Researcher: How does a helical minibinder grip a site that mixes an extended loop, greasy helical surfaces and scattered charges? Our target is a putative addiction module antidote protein from Pseudoduganella aquatica.

The target sequence: MKIQLTEWDGSRYLQTREDVGLYLTACFTEGGSDAALLAQALDDIARSSGLAQLARESGIDAHELAQSLSPGGHPSFEAVLKLVNMLGLQFRIEPCAA

The starting binder: SEELEELEEVIEELLEEFEELVEELEGFGELFEEAKEFFEEMKEFRREIKRFKRAGEEASDEDIDELEEILRRIRRRFKFFLMVALAVMKKKAQ

The two are predicted to dock like this:
Amino acid sequence: MKIQLTEWDGSRYLQTREDVGLYLTACFTEGGSDAALLAQALDDIARSSGLAQLARESGIDAHELAQSLSPGGHPSFEAVLKLVNMLGLQFRIEPCAA
Amino acid sequence: SEELEELEEVIEELLEEFEELVEELEGFGELFEEAKEFFEEMKEFRREIKRFKRAGEEASDEDIDELEEILRRIRRRFKFFLMVALAVMKKKAQ
Repeated sequence: MKIQLTEWDGSRYLQTREDVGLYLTACFTEGGSDAALLAQALDDIARSSGLAQLARESGIDAHELAQSLSPGGHPSFEAVLKLVNMLGLQFRIEPCAA
Repeated sequence: SEELEELEEVIEELLEEFEELVEELEGFGELFEEAKEFFEEMKEFRREIKRFKRAGEEASDEDIDELEEILRRIRRRFKFFLMVALAVMKKKAQ
């Protein structure tokens, strides 16, 4: 069987801190409770120029921030909360639709 | 085989949904071109399922496992395309 998917890297599209915020929002909306999907999404964010911008504007070392989001594949909930707060966002917990 | 029919039903549904996304991405440059390329890869997967069906051969368990793995990768790629597209389109609308 010879079907191959071409390599694709979505992190290229996350060029500003606004892009990172919109992407993260989309990931929680579309990804639901899939932890592996969220981990990959955070790795995309960690590699993006949008996260580097966020770090510069926040006075935080960009390399350290990126590492916190992709540390060997399992970012902490603390790292996610910090990112959400830095972006000016907040979590809301809502019932799923029946 | 029931497995091949199920796989075909799923990819047909994904193709319909992704085609709508491709149309929405017109004018978004490289992302649009990448979406079209992925759409073609999805259509090739559908063609492979149809080749198994036309041959009249029952696909082996290994063939079915491989097709199911490819479909899982397609579903995952679709979701990441959608998440990126939503971010890009939302920014443009502002």

Modeller: All structures and binding changes here are computed predictions, not laboratory measurements. Each mutant is compared with the template, the best design so far, and substitutions are always in the binder.

Researcher: Binder E66 rests on target M1, V88 grazes target Y13, and K91 forms a salt bridge with target D19. What happens to binding with E66R+V88K+K91M?

Modeller: It is predicted to be roughly unchanged, so the template stays. R66 still meets target M1. M91 lets go, but K88 pairs with target D19 and hydrogen-bonds to the backbone of target Y13, so one lysine may stand in for the other.

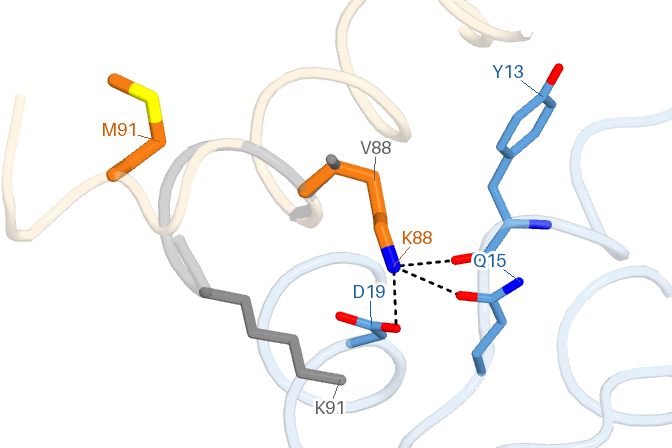
V88K+K91M near target Y13 and D19, with the old binder laid onto the new pose, old side chains gray, new ones orange and target residues blue. Here and below, any dashes link polar atoms that lie close in one sampled model; some don't hold up in repeat predictions, and the text doesn't count them.

Researcher: Binder E66 lies against target M1, and F81 against target W8. Does E66A+F81Q tighten or loosen the modelled complex?

Modeller: It tightens the modelled complex and becomes the template. A66 only brushes target M1, while Q81 stays on target W8. Binder K91 gains contact with target E18 and L22, and R77 leaves target L5. These contacts don't clearly explain the gain, and neither substitution can take sole credit.

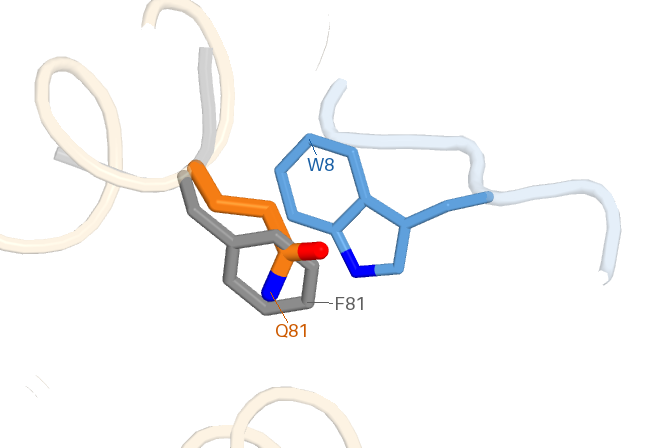
F81Q beside target W8.

Researcher: Binder E30 pairs with target R12, and I70 sits on target I3. Would you estimate that E30Q+I70A strengthens, weakens or preserves binding?

Modeller: Preserves it, by this prediction, and the template stays. Q30 only skims target R12 and Y13, as A70 does target I3 and L5. Neither original contact seems essential.

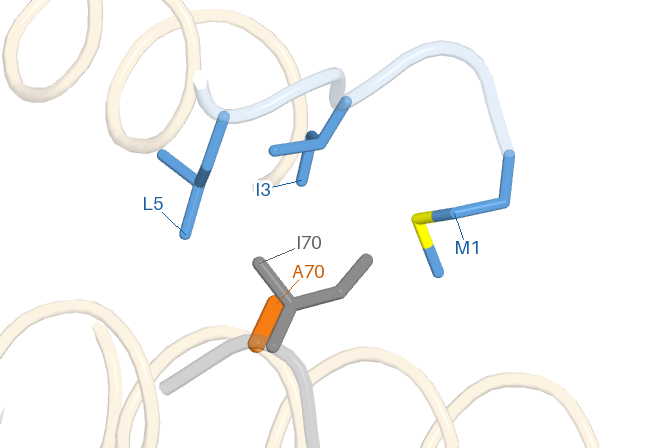
I70A with target M1, I3 and L5.

Researcher: Binder L31 touches target Y13 and makes a backbone hydrogen bond to it. E34 lies against target W8 and Y13, hydrogen-bonds to both and pairs with target R12. I70 meets target I3. Does L31Y+E34D+I70S hurt binding?

Modeller: Yes, predicted binding falls sharply. Y31 touches target Y13 without the backbone bond, D34 keeps only a hydrogen bond to that tyrosine, and S70 hardly reaches the target. Thinner coverage of the target's aromatic rings may contribute, though the three effects can't be separated.

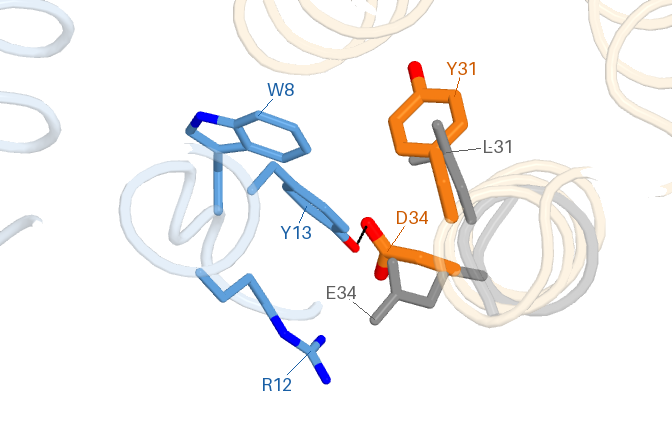
L31Y+E34D facing target W8, R12 and Y13.

Researcher: Binder E34 has that same network, and E37 hydrogen-bonds to target T6. What happens if we go with E34D+E37M?

Modeller: Predicted binding gets weaker. D34 keeps its links to target R12 and Y13 but no longer lies against either ring, and binder L31 loses its backbone bond. M37 touches target T6 without a hydrogen bond. Aspartate's shorter reach is a plausible cause, shared with the previous mutant but not isolated.

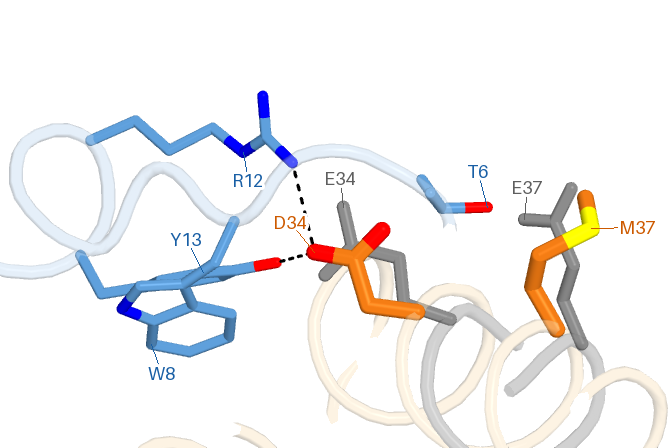
E34D+E37M with target T6, W8, R12 and Y13.

Researcher: Binder E30 pairs with target R12, L67 touches target M1, and R77 lies on target W8 while hydrogen-bonding to the backbone of target T6. Does E30T+L67M+R77L tighten or loosen the complex?

Modeller: It loosens the modelled complex greatly, and the binder shifts. T30 loses the salt bridge, while M67 and L77 keep their nonpolar contacts. Leucine's side chain cannot hydrogen-bond to the target's loop, which makes R77L my main suspect, since losing that salt bridge was tolerated earlier.

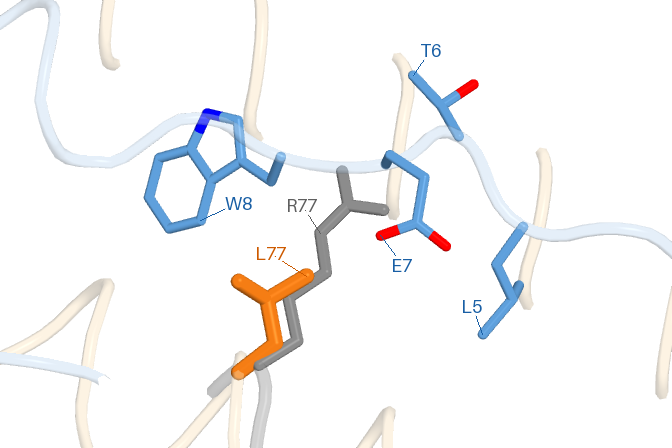
R77L along target L5, T6, E7 and W8.

Researcher: Binder E34 engages target W8, R12 and Y13, D63 grazes target M1, and V84 sits among target W8, G10, Y13 and Y23. What is your estimate for E34N+D63E+V84M?

Modeller: It strengthens predicted binding and becomes the template. M84 keeps valine's partners and also reaches target L14, while binder R77 gains a hydrogen bond to target T6. N34 and E63 make only glancing contact. Long, flexible methionine probably fills the aromatic pocket better, although it isn't tested alone.

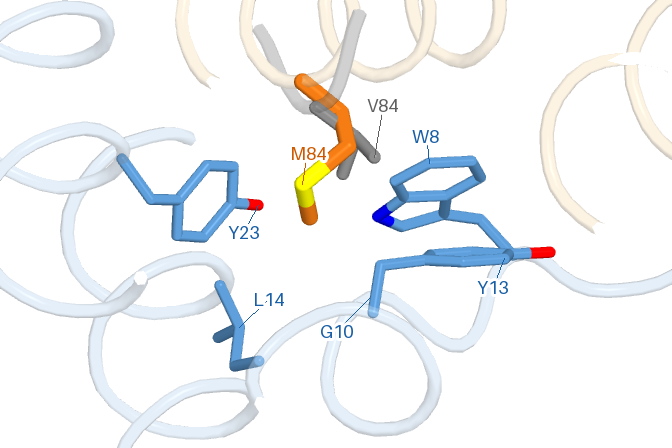
V84M among target W8, G10, Y13, L14 and Y23.

Researcher: Binder E30 still pairs with target R12, and F52 now has no stable partner. Does E30K+F52L hurt binding?

Modeller: No, predicted binding is essentially unchanged, so the template stays. K30 loses the salt bridge and L52 remains off the target. Binder R73 pairs with target E7 and R76 hydrogen-bonds to target Q40, which may compensate.

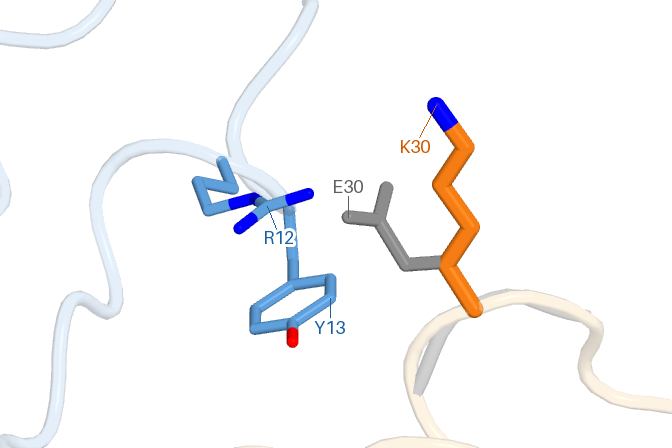
E30K near target R12 and Y13.

Researcher: Binder E3 has no lasting target contact, R73 leans on target L5, and F80 nestles among target W8, L37, Q40 and A41. What happens with E3D+R73E+F80P?

Modeller: Predicted binding gets much weaker, and the binder moves. D3 and E73 hold nothing on the target, and P80 retains only target L37. Binder R76 and R77 each lose a hydrogen bond. Proline removes a broad ring and tends to distort helices, and either effect could explain the loss.

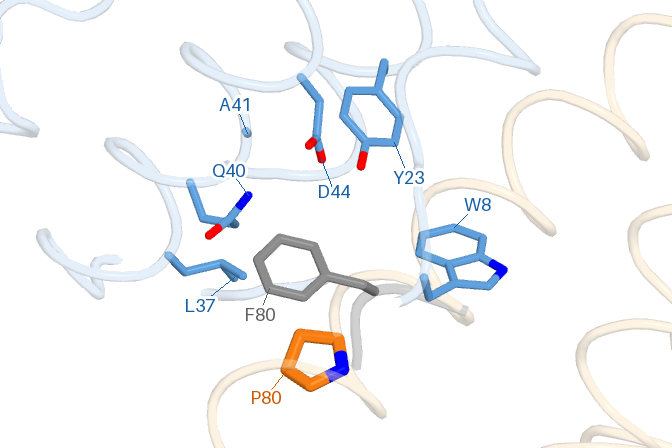
F80P with target W8, L37, Q40 and A41.

Researcher: Binder N34 skims target W8 and Y13, R73 touches target L5, and V88 has no steady partner. Does N34E+R73E+V88A tighten or loosen the complex?

Modeller: Neither; the modelled complex is about as tight, and the template stays. E34 regains target W8, R12 and Y13, E73 grazes target L5, and A88 remains free. Unless the effects cancel, the glutamate's network adds little here. Tolerance of R73E also points toward proline as the previous mutant's problem.

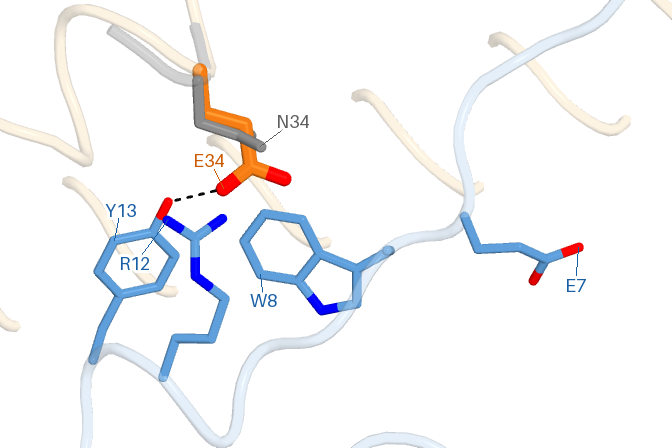
N34E beside target W8, R12 and Y13.

Researcher: Binder M83 covers target A26, C27, E30 and L37, while M84 occupies the aromatic pocket. Does M83L+M84T strengthen, weaken or preserve binding?

Modeller: Weakens it greatly, by this prediction. L83 keeps the same partners, but T84 holds only target W8 and Y13, losing G10, L14 and Y23. Threonine is probably too short and polar for this pocket.

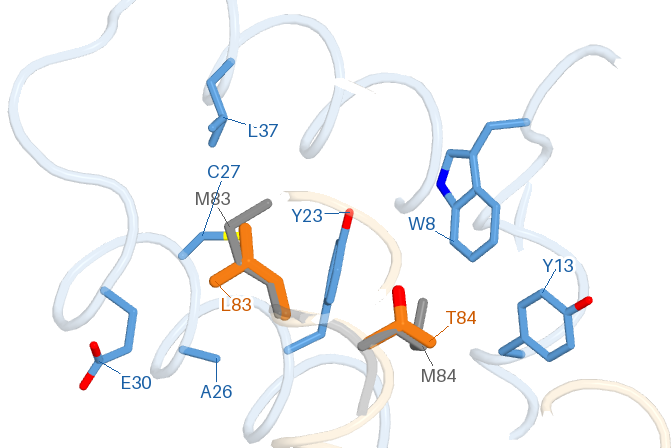
M83L+M84T with target W8, Y13, Y23, A26, C27 and L37.

Researcher: Binder M83 covers that same patch, and K91 lies along target E18 and L22 while pairing with target D19. Does M83E+K91H hurt binding?

Modeller: Yes, predicted binding suffers badly, and the binder settles differently. E83 loses the patch. H91 touches target L22 and hydrogen-bonds to target E18, but the salt bridge is gone. A carboxylate likely fits poorly on a greasy surface beside the target's own E30, though both substitutions may contribute.

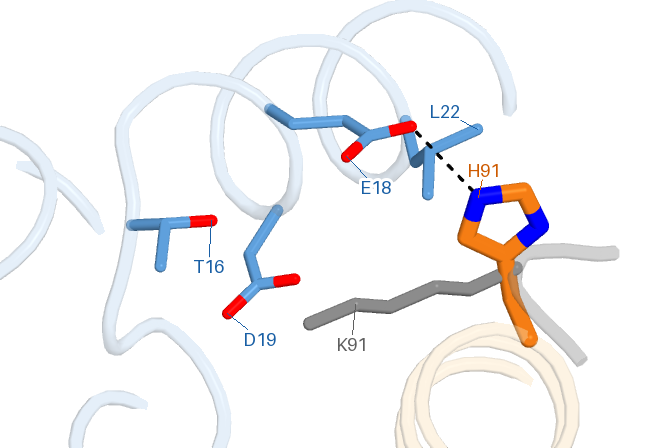
K91H near target E18, D19 and L22.

Researcher: Binder E37 now only brushes target T6, and K90 rests on target L22. What happens with E37R+K90E?

Modeller: Nothing really; predicted binding is roughly unchanged, and the template stays. Both new residues keep the old contacts. Charge seems unimportant here, perhaps because lysine and glutamate can each offer target L22 a hydrocarbon stem.

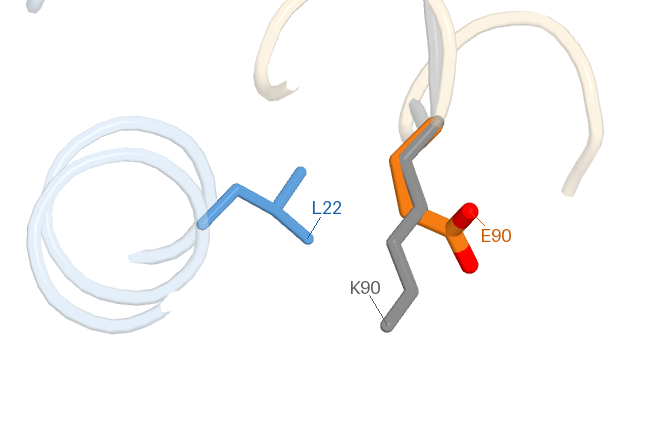
K90E beside target L22.

Researcher: Binder E30 pairs with target R12, and M84 contacts target W8, G10, Y13, L14 and Y23. Does E30Q+M84F tighten or loosen the complex?

Modeller: It loosens the modelled complex severely. Q30 drops the salt bridge, F84 retains only target Y13 and Y23, and binder L31, A87 and K90 lose contacts too. Since E30Q was tolerated earlier, the rigid ring is the likelier cause. The pocket seems to demand shape as well as greasiness.

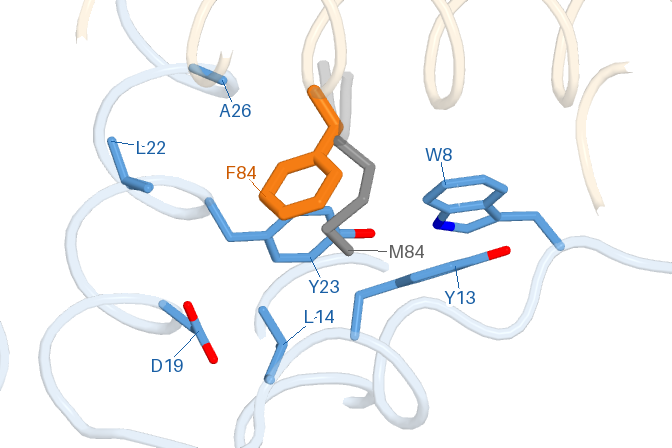
M84F among target W8, Y13, L14 and Y23.

Researcher: Binder E30 pairs with target R12, A66 touches target M1, and F80 spans target W8, L37, Q40 and A41. What is your estimate for E30K+A66E+F80P?

Modeller: Much weaker binding, by this prediction. K30 loses the salt bridge, E66 still meets target M1, and P80 again keeps only target L37. Proline is the likely culprit, whether through helix strain or the missing ring.

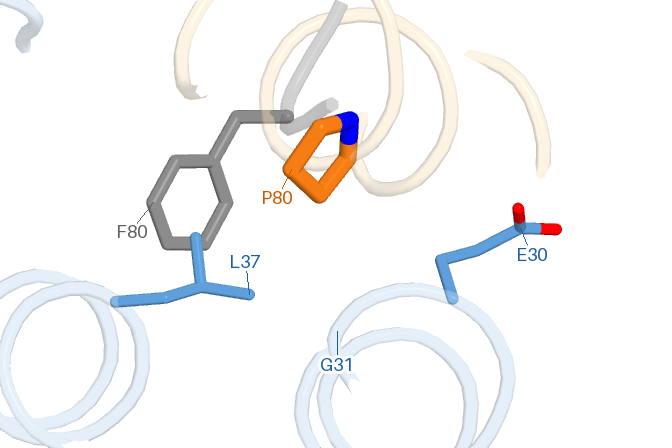
F80P near target E30, G31 and L37, with the old binder laid onto the new pose.

Researcher: Starting from those same contacts of binder E30 and F80, does E30K+F80G hurt binding?

Modeller: Yes, predicted binding drops steeply. K30 just grazes target Y13, and G80 scarcely reaches target W8, Y23 and Q40. As with proline, binder R76 loses its bond to the backbone of target A36. Earlier tolerance of E30K implicates position 80, but glycine also destabilizes helices, so lost packing and backbone effects remain entangled.

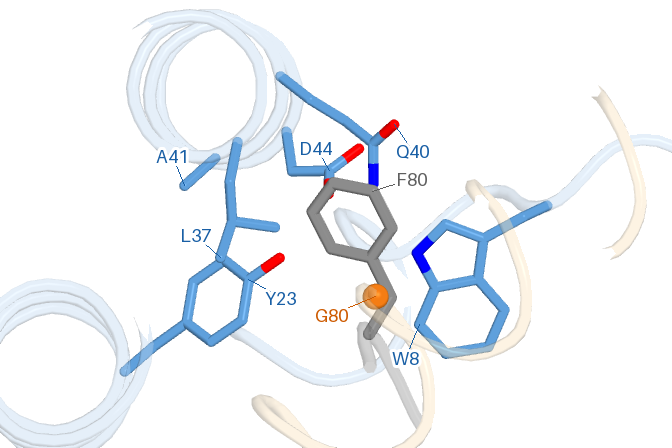
F80G with target W8, Y23, L37 and Q40.

Researcher: Which design comes out best overall?

Modeller: The one carrying E34N+D63E+E66A+F81Q+V84M. It is predicted to bind better than the start, with a confidently modelled interface.

Its sequence: SEELEELEEVIEELLEEFEELVEELEGFGELFENAKEFFEEMKEFRREIKRFKRAGEEASDEEIDALEEILRRIRRRFKFQLMMALAVMKKKAQ

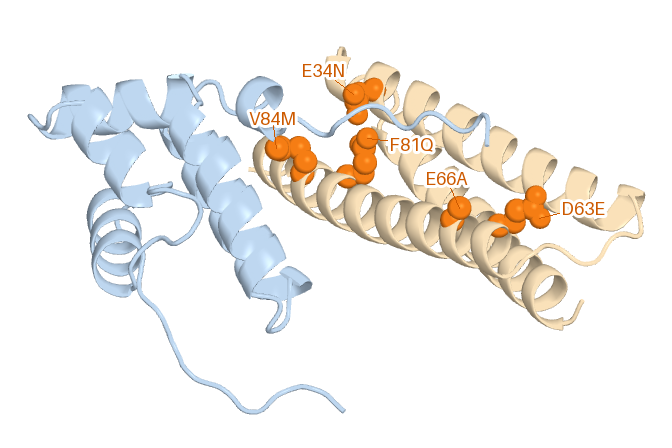
The whole final complex, with the target pale blue, the binder pale orange and side chains that differ from the start as orange spheres.

Researcher: What does this target want from a binder?

Modeller: The predictions favor a nonpolar core on the binder's third helix: phenylalanine at 80 against target W8 and L37, an uncharged, greasy residue such as methionine at 83, and flexible methionine at 84 among target W8, Y13, L14 and Y23. Around that core, they favor arginine at 77, hydrogen-bonding to target T6. The best design also keeps binder E41 bonded to that threonine and a lysine paired with target D19.

Binder positions 30, 37, 73 and 90 appear tolerant even of charge reversal. The predictions argue against proline or glycine at 80, glutamate at 83, threonine or phenylalanine at 84, leucine at 77 and probably aspartate at 34. Because every mutant combines substitutions, each of these preferences remains an inference.